The starting design is a 63-residue, three-helix minibinder modelled against FliS, a flagellar secretion chaperone from Gammaproteobacteria, with all three helices touching the target. The structures here and every change in binding come from computation on predicted interfaces, not from measurement.

The target sequence is: MSYSAGRATQAYASVGAQSQVSAASPHRLIQLLMDGALARLAIAKGHMQRREVPQKVTAVNRTMSIIDGLRMSLDHSIDSSMSDNLENLYDYMNRRLLLANINNDIGGLDEVSSLLRELKEAWDAIPSGLQGADSNSESLTAVTM

The starting binder is: MFKKLLKRFKRYAKSNDDDDDDDDEELKKMLREYFSITLKGLEEKIKKDPEFAAFFKKLLEDL

Backbone model:
Amino acid sequence: MSYSAGRATQAYASVGAQSQVSAASPHRLIQLLMDGALARLAIAKGHMQRREVPQKVTAVNRTMSIIDGLRMSLDHSIDSSMSDNLENLYDYMNRRLLLANINNDIGGLDEVSSLLRELKEAWDAIPSGLQGADSNSESLTAVTM
Amino acid sequence: MFKKLLKRFKRYAKSNDDDDDDDDEELKKMLREYFSITLKGLEEKIKKDPEFAAFFKKLLEDL
């Protein structure tokens, strides 16, 4: 077992999610959340189509929590109109999801998925020099102090 | 501002054939620039606010 990988991996294997937060760049963290929200919307749509109500509600609620996390990542200290517009967009998305959940409205799920895909496209288009790109599984300092 | 931003995002999602393509590219550019600026602020907040960091860790664990 090598000292550089085996000890750290075995000691913290059970805390893998914590290591991902510590090792992931802020850019990667938001990508994971956006992808996670899109995946949960697809899951919710499937459950809605199959009338599996508890599973649908769980998936929609998880999506709304992720969107609230995306809202909290906004930087209002910039005091930009874009911050206000995005916060309003995220609030709209969660209101739309709430109504879609109550009314079993697949169109509402599809609308929020389309909005998230557009946001993700812009997020993914950030130049790689600004992303801190080495924060995957091998970087020791990508998100460290 | 919100209604204009929402209209742009809905148009992309629904593949509308609106003739405001130059405005759409400007919105995409503005959005990308805003997100680029927020990356540094997000990095600092995760490092300096343990409750914020814990919130995001919980979201990732629940994925």

Helix 1 lays F2, L6 and F9 over the target's L89, Y92 and L115. Helix 2 runs from the target's M82 and L86 past W123 and I126 to P26, and helix 3 covers its L33, I66 and M72. Below, mutated residues are always the binder's and the partners they touch are the target's. Each step is built on the template, the best design so far.

The first step is A13Y/F35K/G41K. A13 has no steady partner and G41 grazes D75, while F35 sits against L86, A122, W123 and I126. The variant is predicted to be a far worse binder than the template, which stays. It cannot be placed reliably on the target, so there are no new contacts to read. A charged lysine in that greasy patch is a plausible culprit, though the other mutations may contribute.

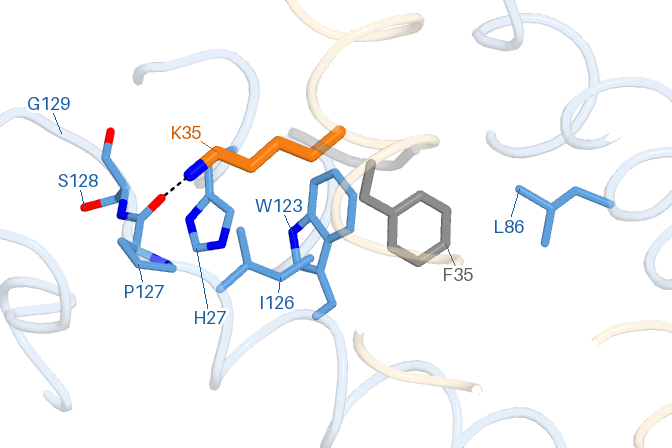
F35K beside the target's L86, W123 and I126, with the old side chain gray, the new one orange and target residues blue. Dashes in these pictures mark polar contacts in a single prediction; the text goes by what most predictions agree on, which may be fewer bonds.

In L6I/S36F/F52H, the original L6 touches Y92 and L115, S36 brushes I126, P127 and L130, and F52 rests on M72. Where these mutations are made, predicted affinity slips, and they are dropped. Again the binder's placement is uncertain. Branching close to the backbone at 6, bulk at 36 or polarity at 52 could each be responsible.

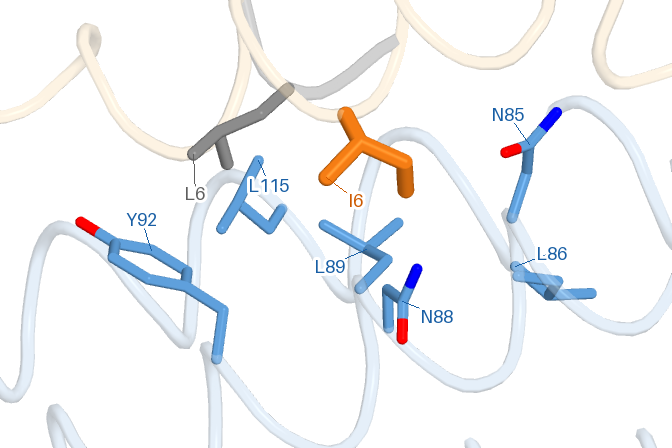
L6I near the target's L89, Y92 and L115.

M1S shortens the N-terminal residue, which leans on N85. Set against the template, the variant is predicted to bind tighter, and it becomes the new template. Serine only skims N85, and the binder's F2 loses Y92, so the contacts do not explain the gain. A small polar residue may simply suit an exposed chain end.

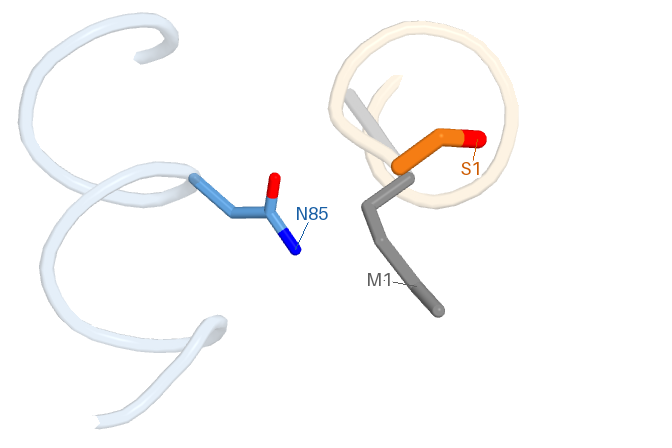
M1S next to the target's N85.

F9Y/F35V/F55Y alters an aromatic in each helix. F9 touches L89 and L119, F35 its patch around W123, and F55 lies over D68, G69 and M72. If you make these mutations, modelled binding goes down, so the template stands. The binder shifts, with Y9 keeping only L89, V35 only I126 and Y55 only M72, while its L31 leaves L86 and L119. Thinner hydrophobic packing probably accounts for the loss.

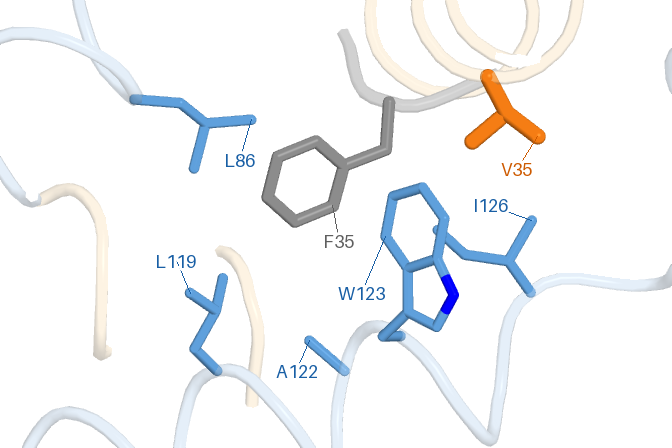
F35V among the target's L86, A122, W123 and I126.

S36E/T38H/L39T falls within one turn of helix 2. S36 grazes I126 and L130, T38 only brushes D75, I78 and W123, and L39 contacts P26, H27, W123 and I126. For predicted binding, the combination is strongly beneficial, and it is carried forward.

The binder settles into a new position. H38 nestles among I30, L74, L86 and W123 and hydrogen-bonds to Y90, T39 keeps P26 and W123, and E36 has no steady partner. Histidine looks like the main contributor, since its ring can fill a hydrophobic pocket while satisfying a polar group, but the three mutations are not separated. Several binder residues have different partners from here on.

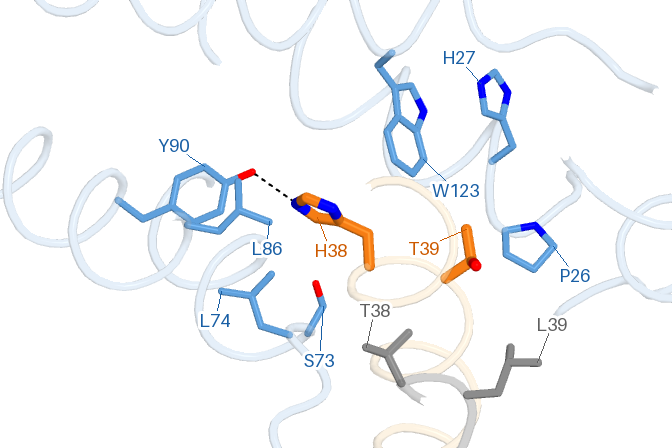
T38H and L39T with the target's P26, L74, L86, Y90 and W123, the old binder laid onto the new pose.

F52L/L59V/L60V trims helix 3, where F52 touches M72, L59 touches L33, S65 and I66, and L60 touches L29. The model makes this variant a far worse binder than the template, and it is set aside. L52 keeps M72, but V59 loses S65, V60 hardly reaches L29, and the binder's L42 lets go of L29 and I30. Valine is shorter than leucine and less comfortable in a helix, so two together probably loosen this whole face.

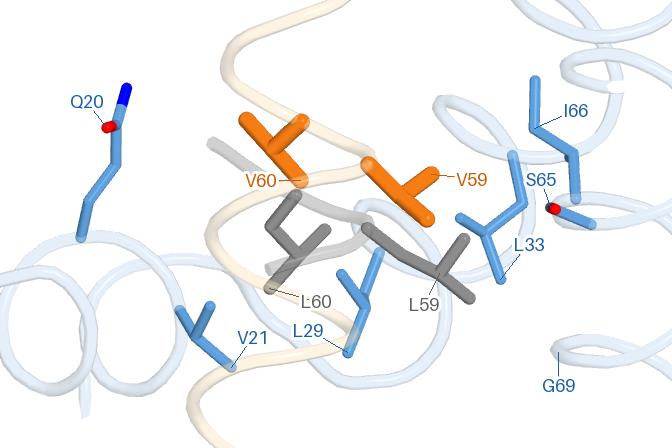
L59V and L60V facing the target's L29, L33, S65 and I66.

D62E lengthens an acid that forms a salt bridge with the target's R62 and hydrogen-bonds to R40 through its backbone. With this mutation, computed affinity is roughly preserved, and the template is kept. E62 retains the backbone bond but loses R62, suggesting that this peripheral salt bridge is worth little.

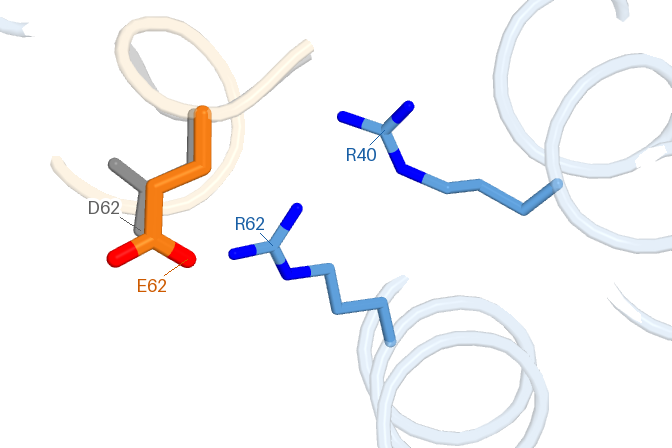
D62E with the target's R40 and R62.

Next comes R32Y/L42I/F55W. R32 touches L130 and F55 touches G69, while L42 fits among L29, I30, S73 and L140, with a backbone hydrogen bond to S73. Compared with the template, the variant is predicted to bind more weakly and is not kept. Y32 holds L130 and W55 adds M72, but I42 loses I30 and L140. Isoleucine branches closer to the backbone and may fit this site poorly, although it is not tested alone.

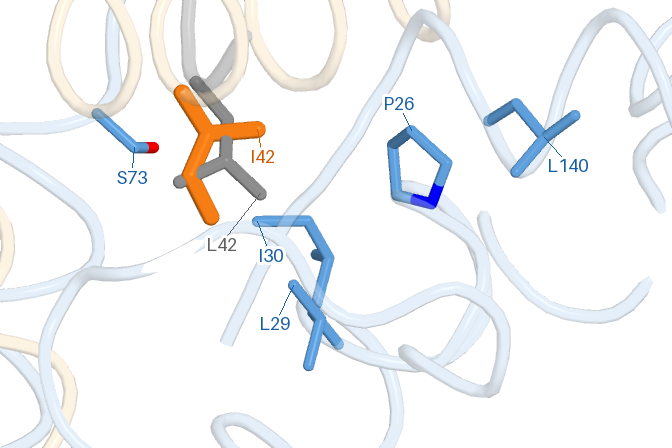
L42I among the target's L29, I30, S73 and L140.

H38N/F52L/L63M changes the histidine in the Y90 pocket, the phenylalanine on M72, and the terminal leucine against L32, L33 and I66. Make these three and predicted binding drops sharply, leaving the template in place. The binder moves, and N38 gives up the pocket for a hydrogen bond to the backbone of S73. L52 keeps M72, and M63 trades L32 for G36. The vacated pocket is the likeliest cause, though F52L was also present in an earlier large loss.

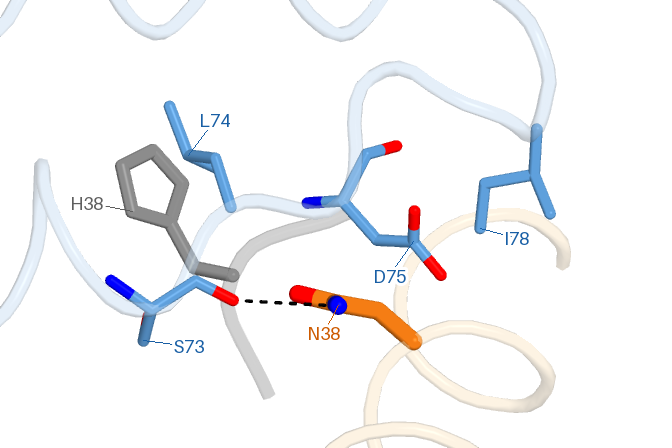
H38N near the target's S73, L74 and D75, the old binder laid onto the new pose.

Y34F removes a single hydroxyl. Y34 now lies among M82, L86, L119, A122, W123 and I126 and hydrogen-bonds to the backbone of L119. For modelled binding the mutation is of little consequence, and the template keeps tyrosine. F34 holds the same side-chain partners without the hydrogen bond, so the ring appears to do the work.

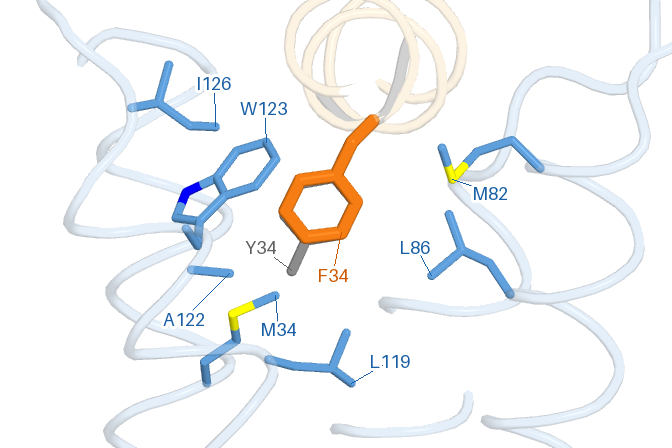
Y34F surrounded by the target's M82, L86, L119, A122, W123 and I126.

In F9Y/L42I/E43K, the template's F9 touches M82 and A122, L42 occupies its site by L29 and I30, and E43 rests on P26. This variant is predicted to be a worse binder and is discarded. K43 keeps P26, but Y9 loses A122, and I42 retains only a contact with S73, without the backbone bond. F9Y and L42I have each now shed hydrophobic partners in two weaker variants, which casts suspicion on both.

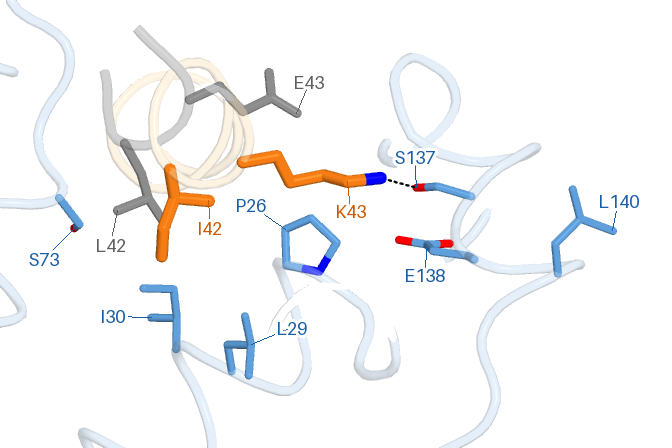
L42I and E43K near the target's P26, L29, I30, S73 and L140.

F35M/K45L/I46V involves F35, now against H27, W123, I126 and Q131, along with K45, which grazes M72, and I46, which touches V143. Where these are made, predicted affinity holds about level, and the template is unchanged. M35 swaps H27 for L130, L45 settles on M72, and V46 keeps V143. A flexible hydrophobic chain seems able to stand in for the ring at 35, unless small gains and losses are cancelling.

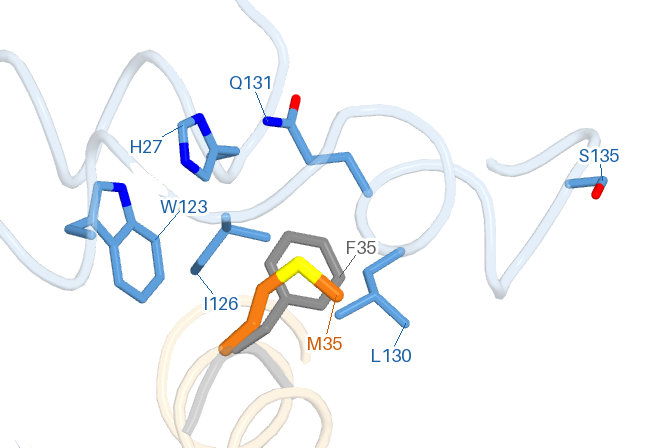
F35M with the target's H27, W123, I126, L130 and Q131.

E33K reverses the charge of a residue that lies against M82. Variant and template are predicted to bind about the same, so glutamate stays. K33 keeps M82 and adds a salt bridge to D79. Water competes well for exposed charges, which may be why the new pair buys nothing clear.

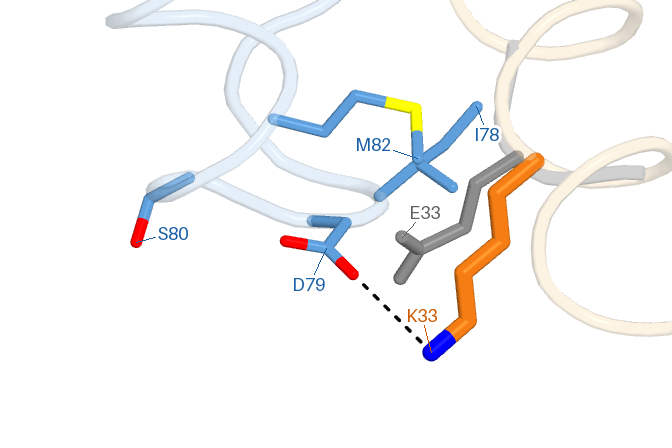
E33K beside the target's D79 and M82.

Y34M replaces the ring lodged among M82, L86, L119, A122, W123 and I126. If you make this mutation, computed binding goes down, and it is not adopted. The methionine reaches only L86, A122 and W123, and the binder's F2 loses M82 and L86. Since phenylalanine is tolerated here, the loss probably reflects the missing aromatic bulk rather than the missing hydrogen bond.

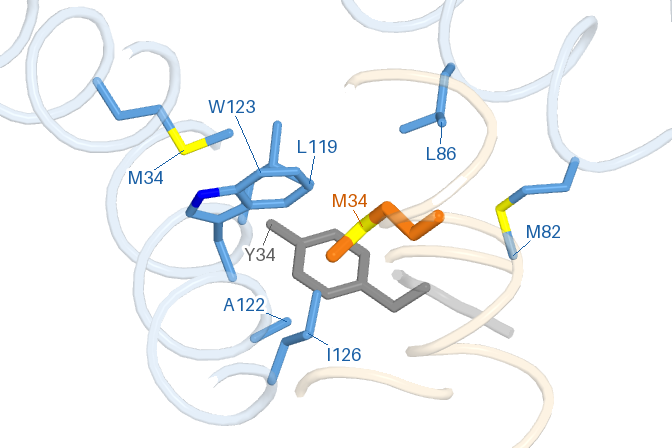
Y34M surrounded by the target's M82, L86, L119, A122, W123 and I126.

F55N puts a small polar side chain where phenylalanine lies over G69. For predicted binding this makes little difference, and the template remains. N55 has no steady partner, so the ring's shallow contact evidently adds little. That also makes position 55 a less likely cause of the losses in the variants carrying F55Y and F55W.

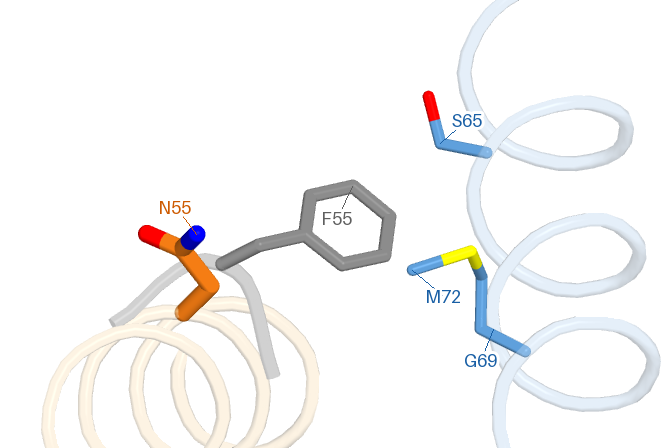
F55N opposite the target's S65, G69 and M72.

L31Y enlarges a residue touching I126 and L130. In the model, the variant is about as good a binder as the template, and it is not taken forward. Y31 keeps I126 and exchanges L130 for A125 and P127, while the binder's F2 and L6 lose some contacts. There seems to be room for a ring here, but no net reward.

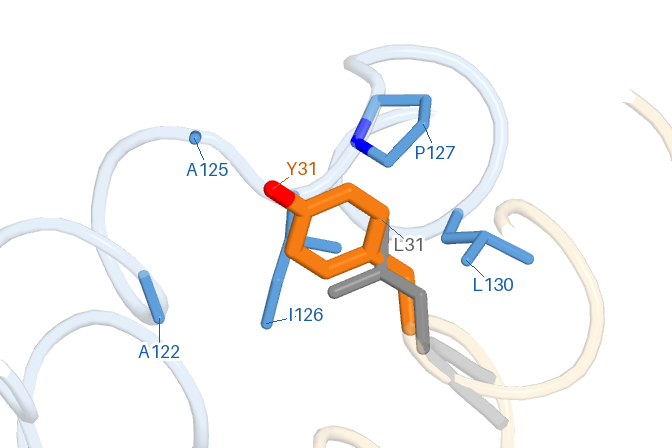
L31Y near the target's A125, I126, P127 and L130.

F2W/L31M/E61N changes F2, which contacts M82, N85, L86 and L89, together with L31, on I126 and L130, and E61, which has no steady partner. With these mutations predicted affinity climbs, and the variant becomes the template. W2 spreads across N85, N88, L89, Y92 and L115, while the binder's L5 takes over M82 and L86. M31 touches A122 and I126, and N61 stays free of the target. Broader coverage by tryptophan is an attractive explanation, though no variant isolates it.

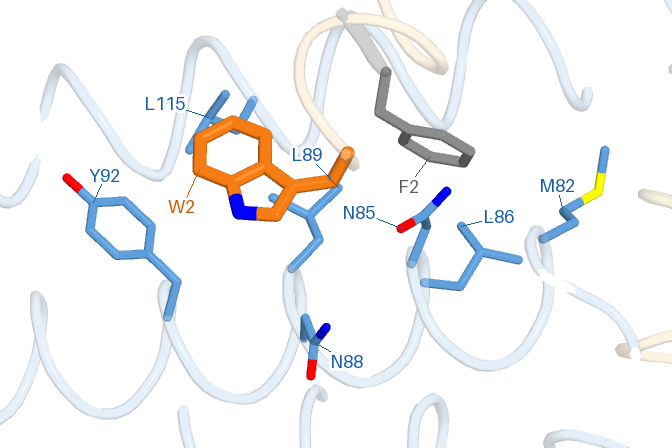
F2W against the target's N85, N88, L89, Y92 and L115.

That design is the best of the run. It carries M1S/F2W/L31M/S36E/T38H/L39T/E61N, has a confidently modelled interface, and is predicted to bind far better than the start.

Its sequence is: SWKKLLKRFKRYAKSNDDDDDDDDEELKKMMREYFEIHTKGLEEKIKKDPEFAAFFKKLLNDL

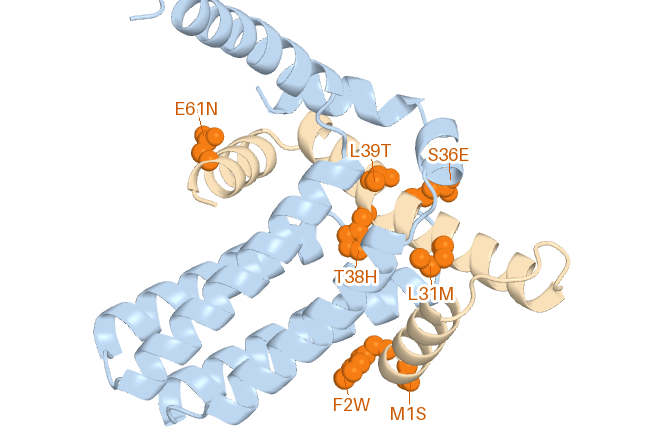
The whole final complex, target pale blue and binder pale orange, with side chains that differ from the start as orange spheres.

Against FliS, the predictions favor hydrophobic coverage from all three helices, centred on helix 2. Binder position 34 wants an aromatic ring, tyrosine or phenylalanine, between the target's L86 and W123. Position 38 does best with histidine reaching the target's Y90, in the company of E36 and T39. Position 35 takes phenylalanine or methionine, and leucine at 42 covers the target's L29 and I30. On helix 1 the favored set is serine at 1, tryptophan at 2, leucine at 6 and phenylalanine at 9, and on helix 3 it is phenylalanine at 52 with leucines at 59 and 60.

The clearest thing to avoid is methionine at 34. On the weaker evidence of combined mutations, the predictions also disfavor asparagine at 38, lysine or valine at 35, tyrosine at 9, and isoleucine or valine in place of the interface leucines. Positions 31, 33, 55 and 62 tolerate change, and gaining or losing a salt bridge at the rim does little for predicted binding.